Biochemist: The target is a bacterial putative toxin-antitoxin system toxin component of the PIN family: MRVERVVVDTNVLISAALRPKGPPRAVIDSIRTANGVLLFSNDSFNELQSRLLRAKFDRYVGREGRVLYLVQIKAVSEWVSITGAKLGCRDRDDDKILETALMGDADCLVTGDQDLLEMSSLSGIPILNPAAFLELHSPA

The starting nanobody, numbered sequentially, is: QVQLQESGGGLVQAGGSLRLSCAASGNISSITSMGWYRQAPGKEREFVAAIFGEDLTIYADSVKGRFTISRDNAKNTVYLQMNSLKPEDTAVYYCASRFRLYWGQGTQVTVSS

Co-folded model of the target and the binder:
């Protein structure tokens, strides 16, 4: 694949920011190395920003470092317009992430959420945990 | 390499109905989504409706309840049934696949009052 279009859920993005090693961080690094893009709606990026800048994360990574991470994420991001369609999830925020993948023509969705992972795919878009994403998109 | 061909546009009175078709050809096995956009003169192109896989559909708020998108995989064709048409629906309607990769030439829909 020449260009990787990926939706990564907020929890995975936060984990990547707070832990410099591990599958979540490796996912972000893999996408950047492949010249891929991260797909966001305005709502999903605002959620990431607001959650990542909470003071409770000061003990893991300083605020300046978390701001730098957001700048780096934004540099490889593409905004996707969504309609707010109801897609049947128990959590309406999951509907927005799924719609972002659909409307953004995503190649995959990366999440740790077991409810989403049990779907395996949505309309041909694979739903992967970070380790599965790395297995498909990075040499071992 | 996907080619998309729209048909079914025309002139119709307000309150009327029209059915647009979009036939796909070429490497159609790579098509997972198809949709409709429209552009009125002097305005930006806007999303109308899309179908993903077999029957998952998404509509713009301005057309919900009036327009229906459907797909015939045997004919590799997507349809847009437009009911209760309004002058505001007047535009060139474009079929698209993968939303940004493949576009048709467009078909004119004109709704007279």

Structural biologist: Every structure and binding outcome here is predicted, and none is measured.

Biochemist: What happens with F to L at position 52 and I to Y at 58, both in the binder's CDR2?

Structural biologist: Predicted affinity decreases sharply. In the starting design, our reference, F52 rests on target L102 and M103, and I58 on target T83, A85, E99 and M103. The variant has no reliable placement, so its contacts are unknown. Shrinking one side chain and enlarging the other may spoil the fit.

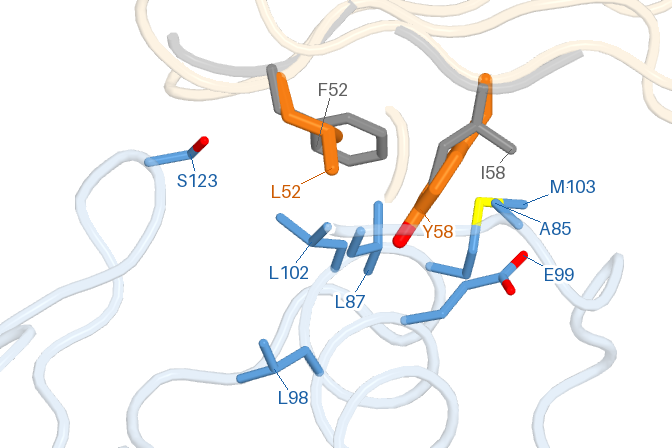
F52L and I58Y overlaid on the reference pose near target L102 and M103, with old side chains gray, new ones orange and target residues blue. These views use one predicted model apiece and draw its polar contacts as dashes; the text follows the consensus of the predictions, so the two can differ.

Biochemist: And I to D at 58, with F to M at 99 in CDR3?

Structural biologist: This underperforms badly in silico, with no dependable pose. Both original residues touch target M103. Aspartate would bring negative charge beside that methionine and target E99, a plausible but unisolated cause.

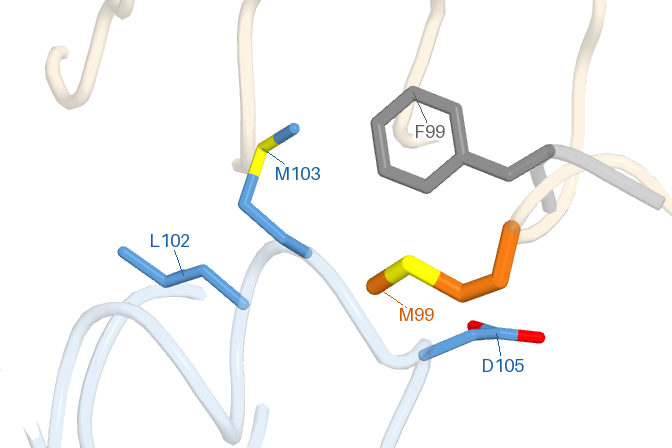
F99M overlaid on the reference pose near target M103 and D105.

Biochemist: F to T at 52, with R to G at 100 in CDR3?

Structural biologist: The predicted effect is strongly negative, and placement is uncertain. Threonine offers target L102 and M103 less nonpolar surface, while glycine cannot keep R100's salt bridge to target E78.

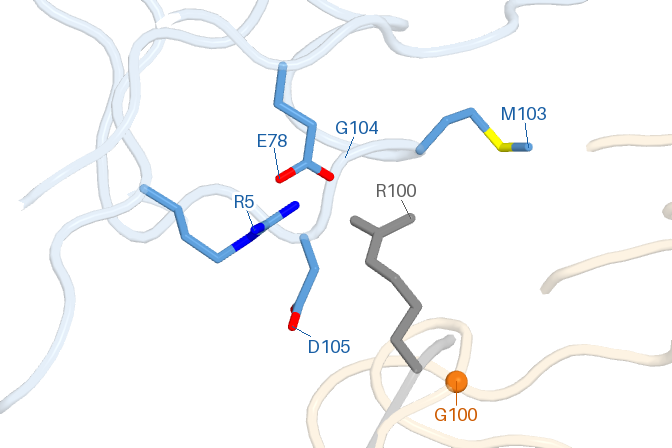
R100G overlaid on the reference pose near target R5 and E78.

Biochemist: F to L at 52, now with F to Y at 99?

Structural biologist: The modelled interaction gets much weaker, without a clear pose. Both phenylalanines lie against target M103. F52L recurs from the first step, making it a suspect, though it never appears alone.

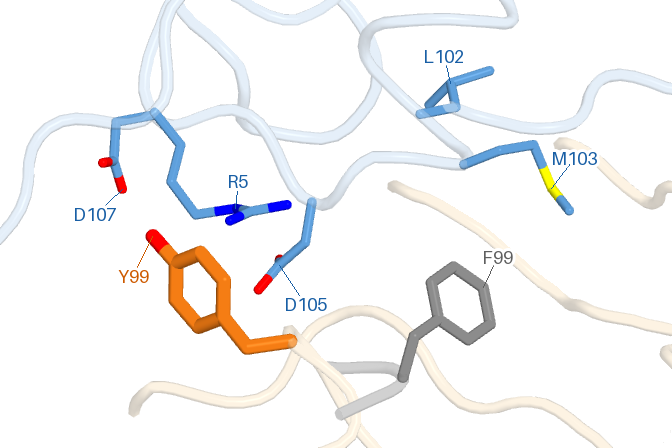
F99Y overlaid on the reference pose near target M103 and D105.

Biochemist: Y to Q at 59 in CDR2, and R to Y at 98 in CDR3?

Structural biologist: This is expected to be a far weaker binder, and it finds no convincing position. Y59 only grazes target T83, but R98 forms a salt bridge with target D105, which neutral tyrosine cannot replace.

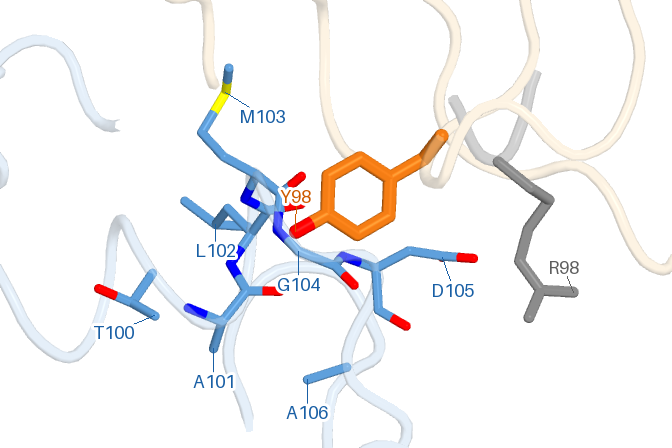
R98Y overlaid on the reference pose near target D105.

Biochemist: T to L at 32 in CDR1, with R to N at 98?

Structural biologist: Predicted affinity decreases steeply, and the pose is unresolved. T32 merely brushes target S123. Neither new residue supplies a positive charge for target D105, which may matter.

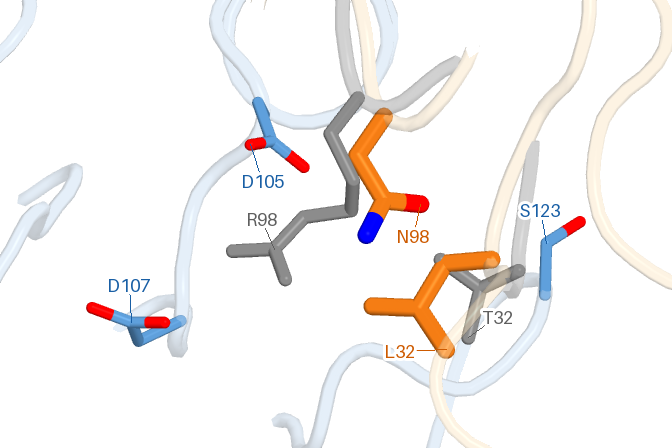
T32L and R98N overlaid on the reference pose near target D105 and S123.

Biochemist: L to W at 56 in CDR2, with R to K at 98?

Structural biologist: It underperforms heavily in silico, lacking a trustworthy pose. Tryptophan may be too bulky where L56 meets target L102 and L122. Lysine keeps the charge, but may not reach target D105 as arginine does.

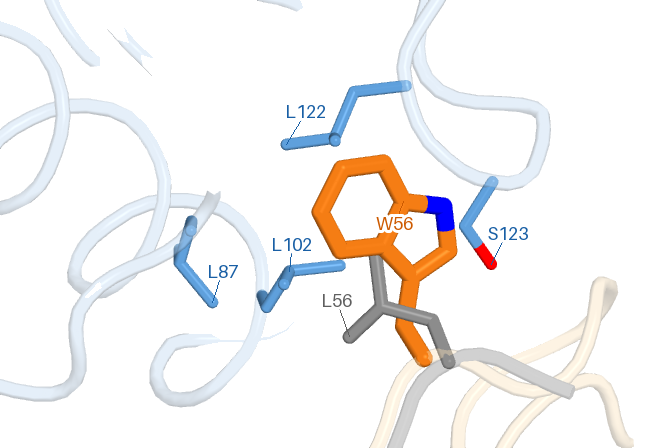
L56W near target L102 and L122.

Biochemist: I to V at 58, and R to F at 98?

Structural biologist: Here too the modelled interaction gets far weaker, with no settled placement. Valine trims a carbon from the side chain against target M103, and phenylalanine removes the charge facing target D105. Either could contribute.

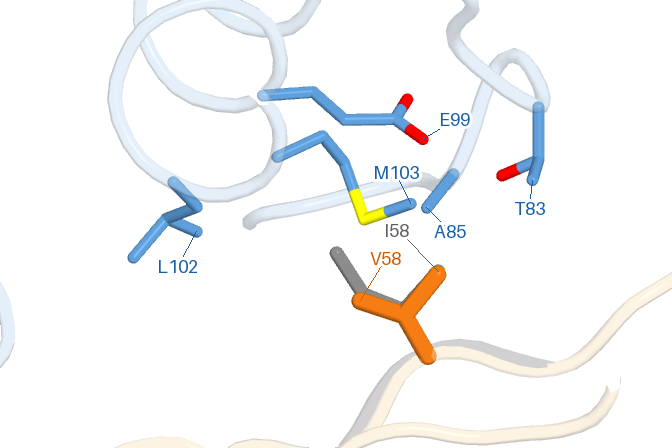
I58V overlaid on the reference pose near target T83, A85, E99 and M103.

Biochemist: T to S at 32, with R to L at 100?

Structural biologist: The predicted effect is negative, though less severe. Position 32 trades a glancing contact with target S123 for one with D105, and binder F99 gains packing on target G104. L100 makes no consistent contact, losing both the salt bridge to target E78 and an unfavorable approach to target R5.

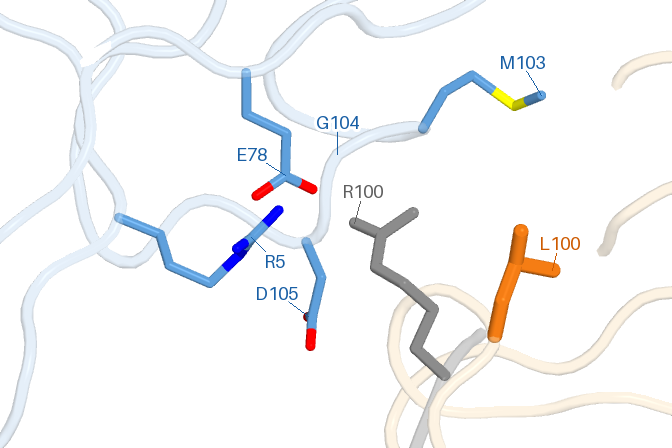
R100L near target R5 and E78.

Biochemist: F to Y at 52, and R to K at 100?

Structural biologist: Predicted affinity decreases greatly, leaving the pose in doubt. Both mutations are conservative, but tyrosine's hydroxyl may be unwelcome by target L102 and M103, or lysine may pair less well with target E78.

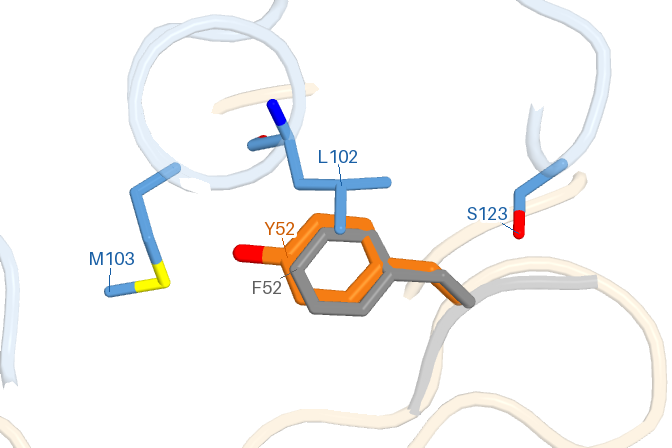
F52Y overlaid on the reference pose near target L102 and M103.

Biochemist: F to M at 52, with F to V at 99?

Structural biologist: A much weaker binder is expected, with no credible pose. Both aromatic rings on target M103 are gone. Every variant replacing F52 fares badly, suggesting that its flat ring suits this patch, although each carries another mutation. The starting design remains the reference.

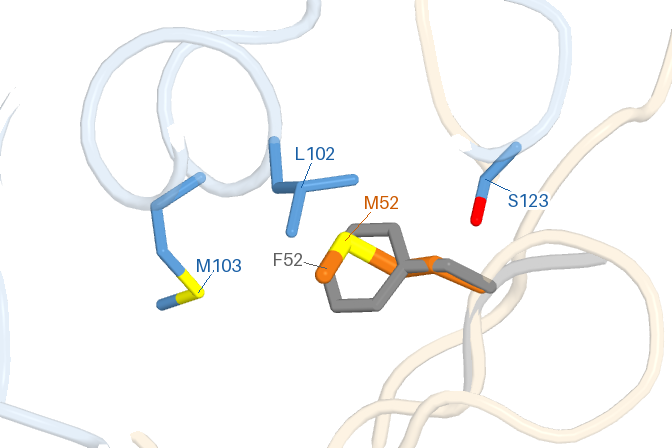
F52M overlaid on the reference pose near target L102 and M103.

Biochemist: G to L at 53 in CDR2, and L to I at 56?

Structural biologist: This outperforms the reference in silico and replaces it. G53 scarcely reaches target S123, whereas L53 packs against it and makes a backbone hydrogen bond to it. I56 keeps target L122 but leaves L102. The pose shifts, and binder R100 loses both its bridge to target E78 and its proximity to R5. The grip on S123 may explain the gain, but neither mutation is isolated.

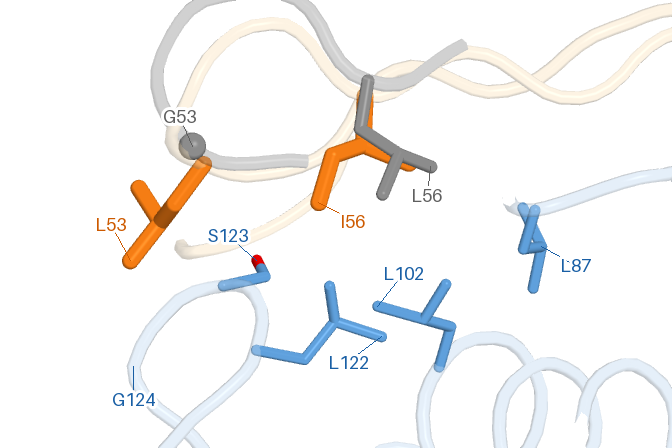
G53L and L56I near target L102, L122 and S123.

Biochemist: From there, L to Q at 53 and F to S at 99?

Structural biologist: Predicted affinity increases, so both mutations carry forward. Q53 retains the packing and backbone hydrogen bond at target S123. S99 gives up phenylalanine's packing on target M103 and lightly touches G104 and D105. Polar residues may suit these edges, but the contacts do not clearly explain the gain.

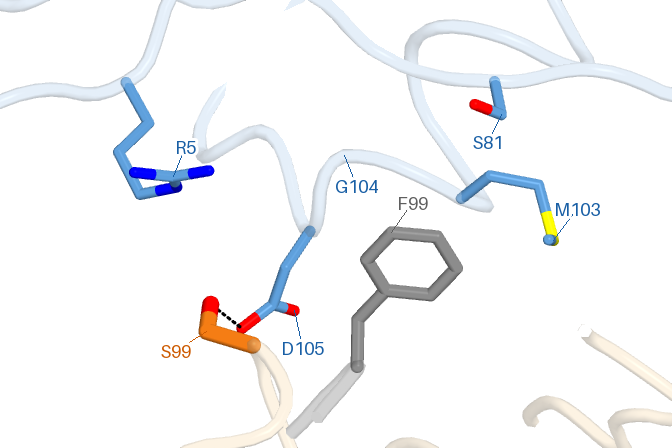
F99S near target M103, G104 and D105.

Biochemist: Q to S at 53, with R to N at 98?

Structural biologist: The modelled interaction gets weaker, and the reference stands. S53 keeps the same kinds of contact with target S123, while N98 only skims target D105. The lost salt bridge is the likelier cause.

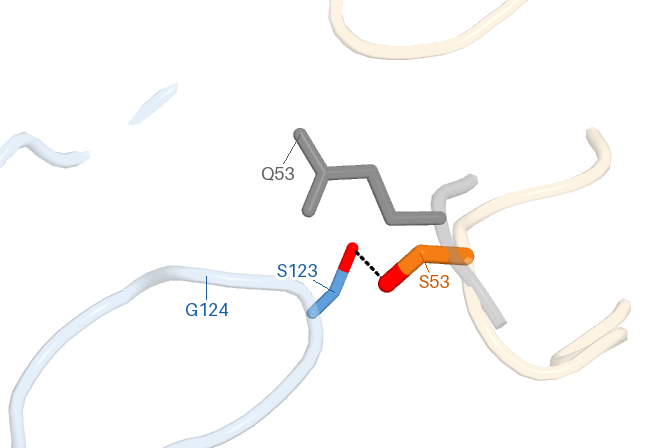
Q53S near target S123 and G124.

Biochemist: T to R at 32, with R to N at 98?

Structural biologist: The predicted effect is positive, and this becomes the reference. N98 again gives up the bridge to target D105, but R32 forms one where threonine hardly made contact, despite approaching the positively charged target R2. Since the other R98N variants underperform, I infer that R32 compensates by supplying the charge from CDR1.

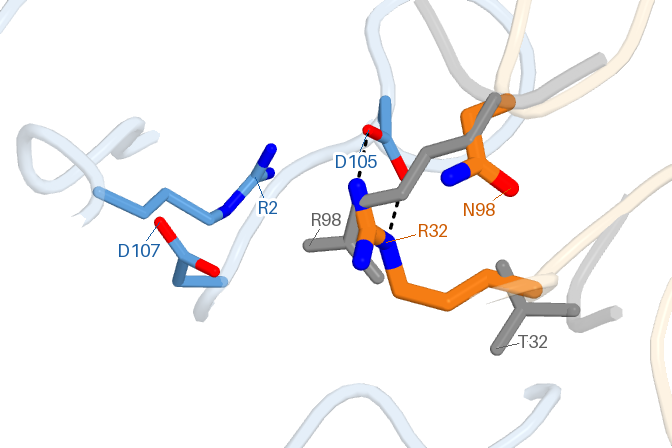
T32R and R98N near target R2 and D105.

Biochemist: Which design is best overall?

Structural biologist: That one, expected to be a far stronger binder than the start, with a confidently modelled interface. It carries T32R, G53Q, L56I, R98N and F99S: QVQLQESGGGLVQAGGSLRLSCAASGNISSIRSMGWYRQAPGKEREFVAAIFQEDITIYADSVKGRFTISRDNAKNTVYLQMNSLKPEDTAVYYCASNSRLYWGQGTQVTVSS

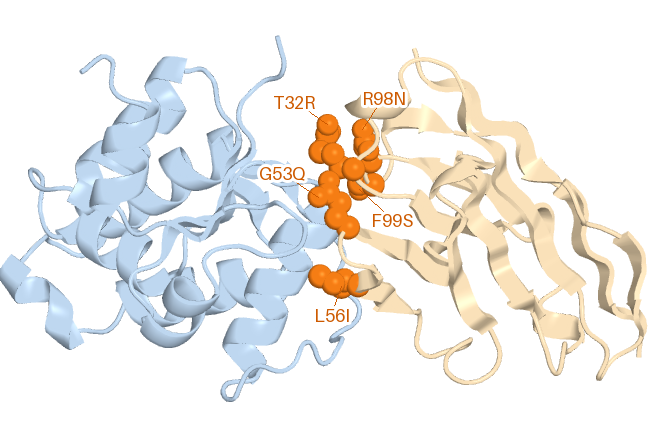
The final complex, with target pale blue, binder pale orange and side chains differing from the start as orange spheres.

Biochemist: What does this target want from a binder?

Structural biologist: The predictions favor nonpolar side chains on the target's helical L102 and M103: binder F52 and I58 cover both, while framework F47 meets target M103 and T83. At the target's L122 and S123 loop, they favor compact, hydrophobic I56 beside Q53, with its backbone hydrogen bond, and E54, which hydrogen bonds to the backbone of S123. A small polar residue works at binder position 99, where serine ends up hydrogen bonding to the backbone of target M103. Target D105 appears to want an arginine, from binder position 32 or 98, whereas the bridge to target E78 is dispensable in the shifted pose.

They argue against replacing binder F52 or I58, adding bulk at 56, or leaving target D105 without a positive partner. Because the mutations come in pairs, these individual preferences remain inferences.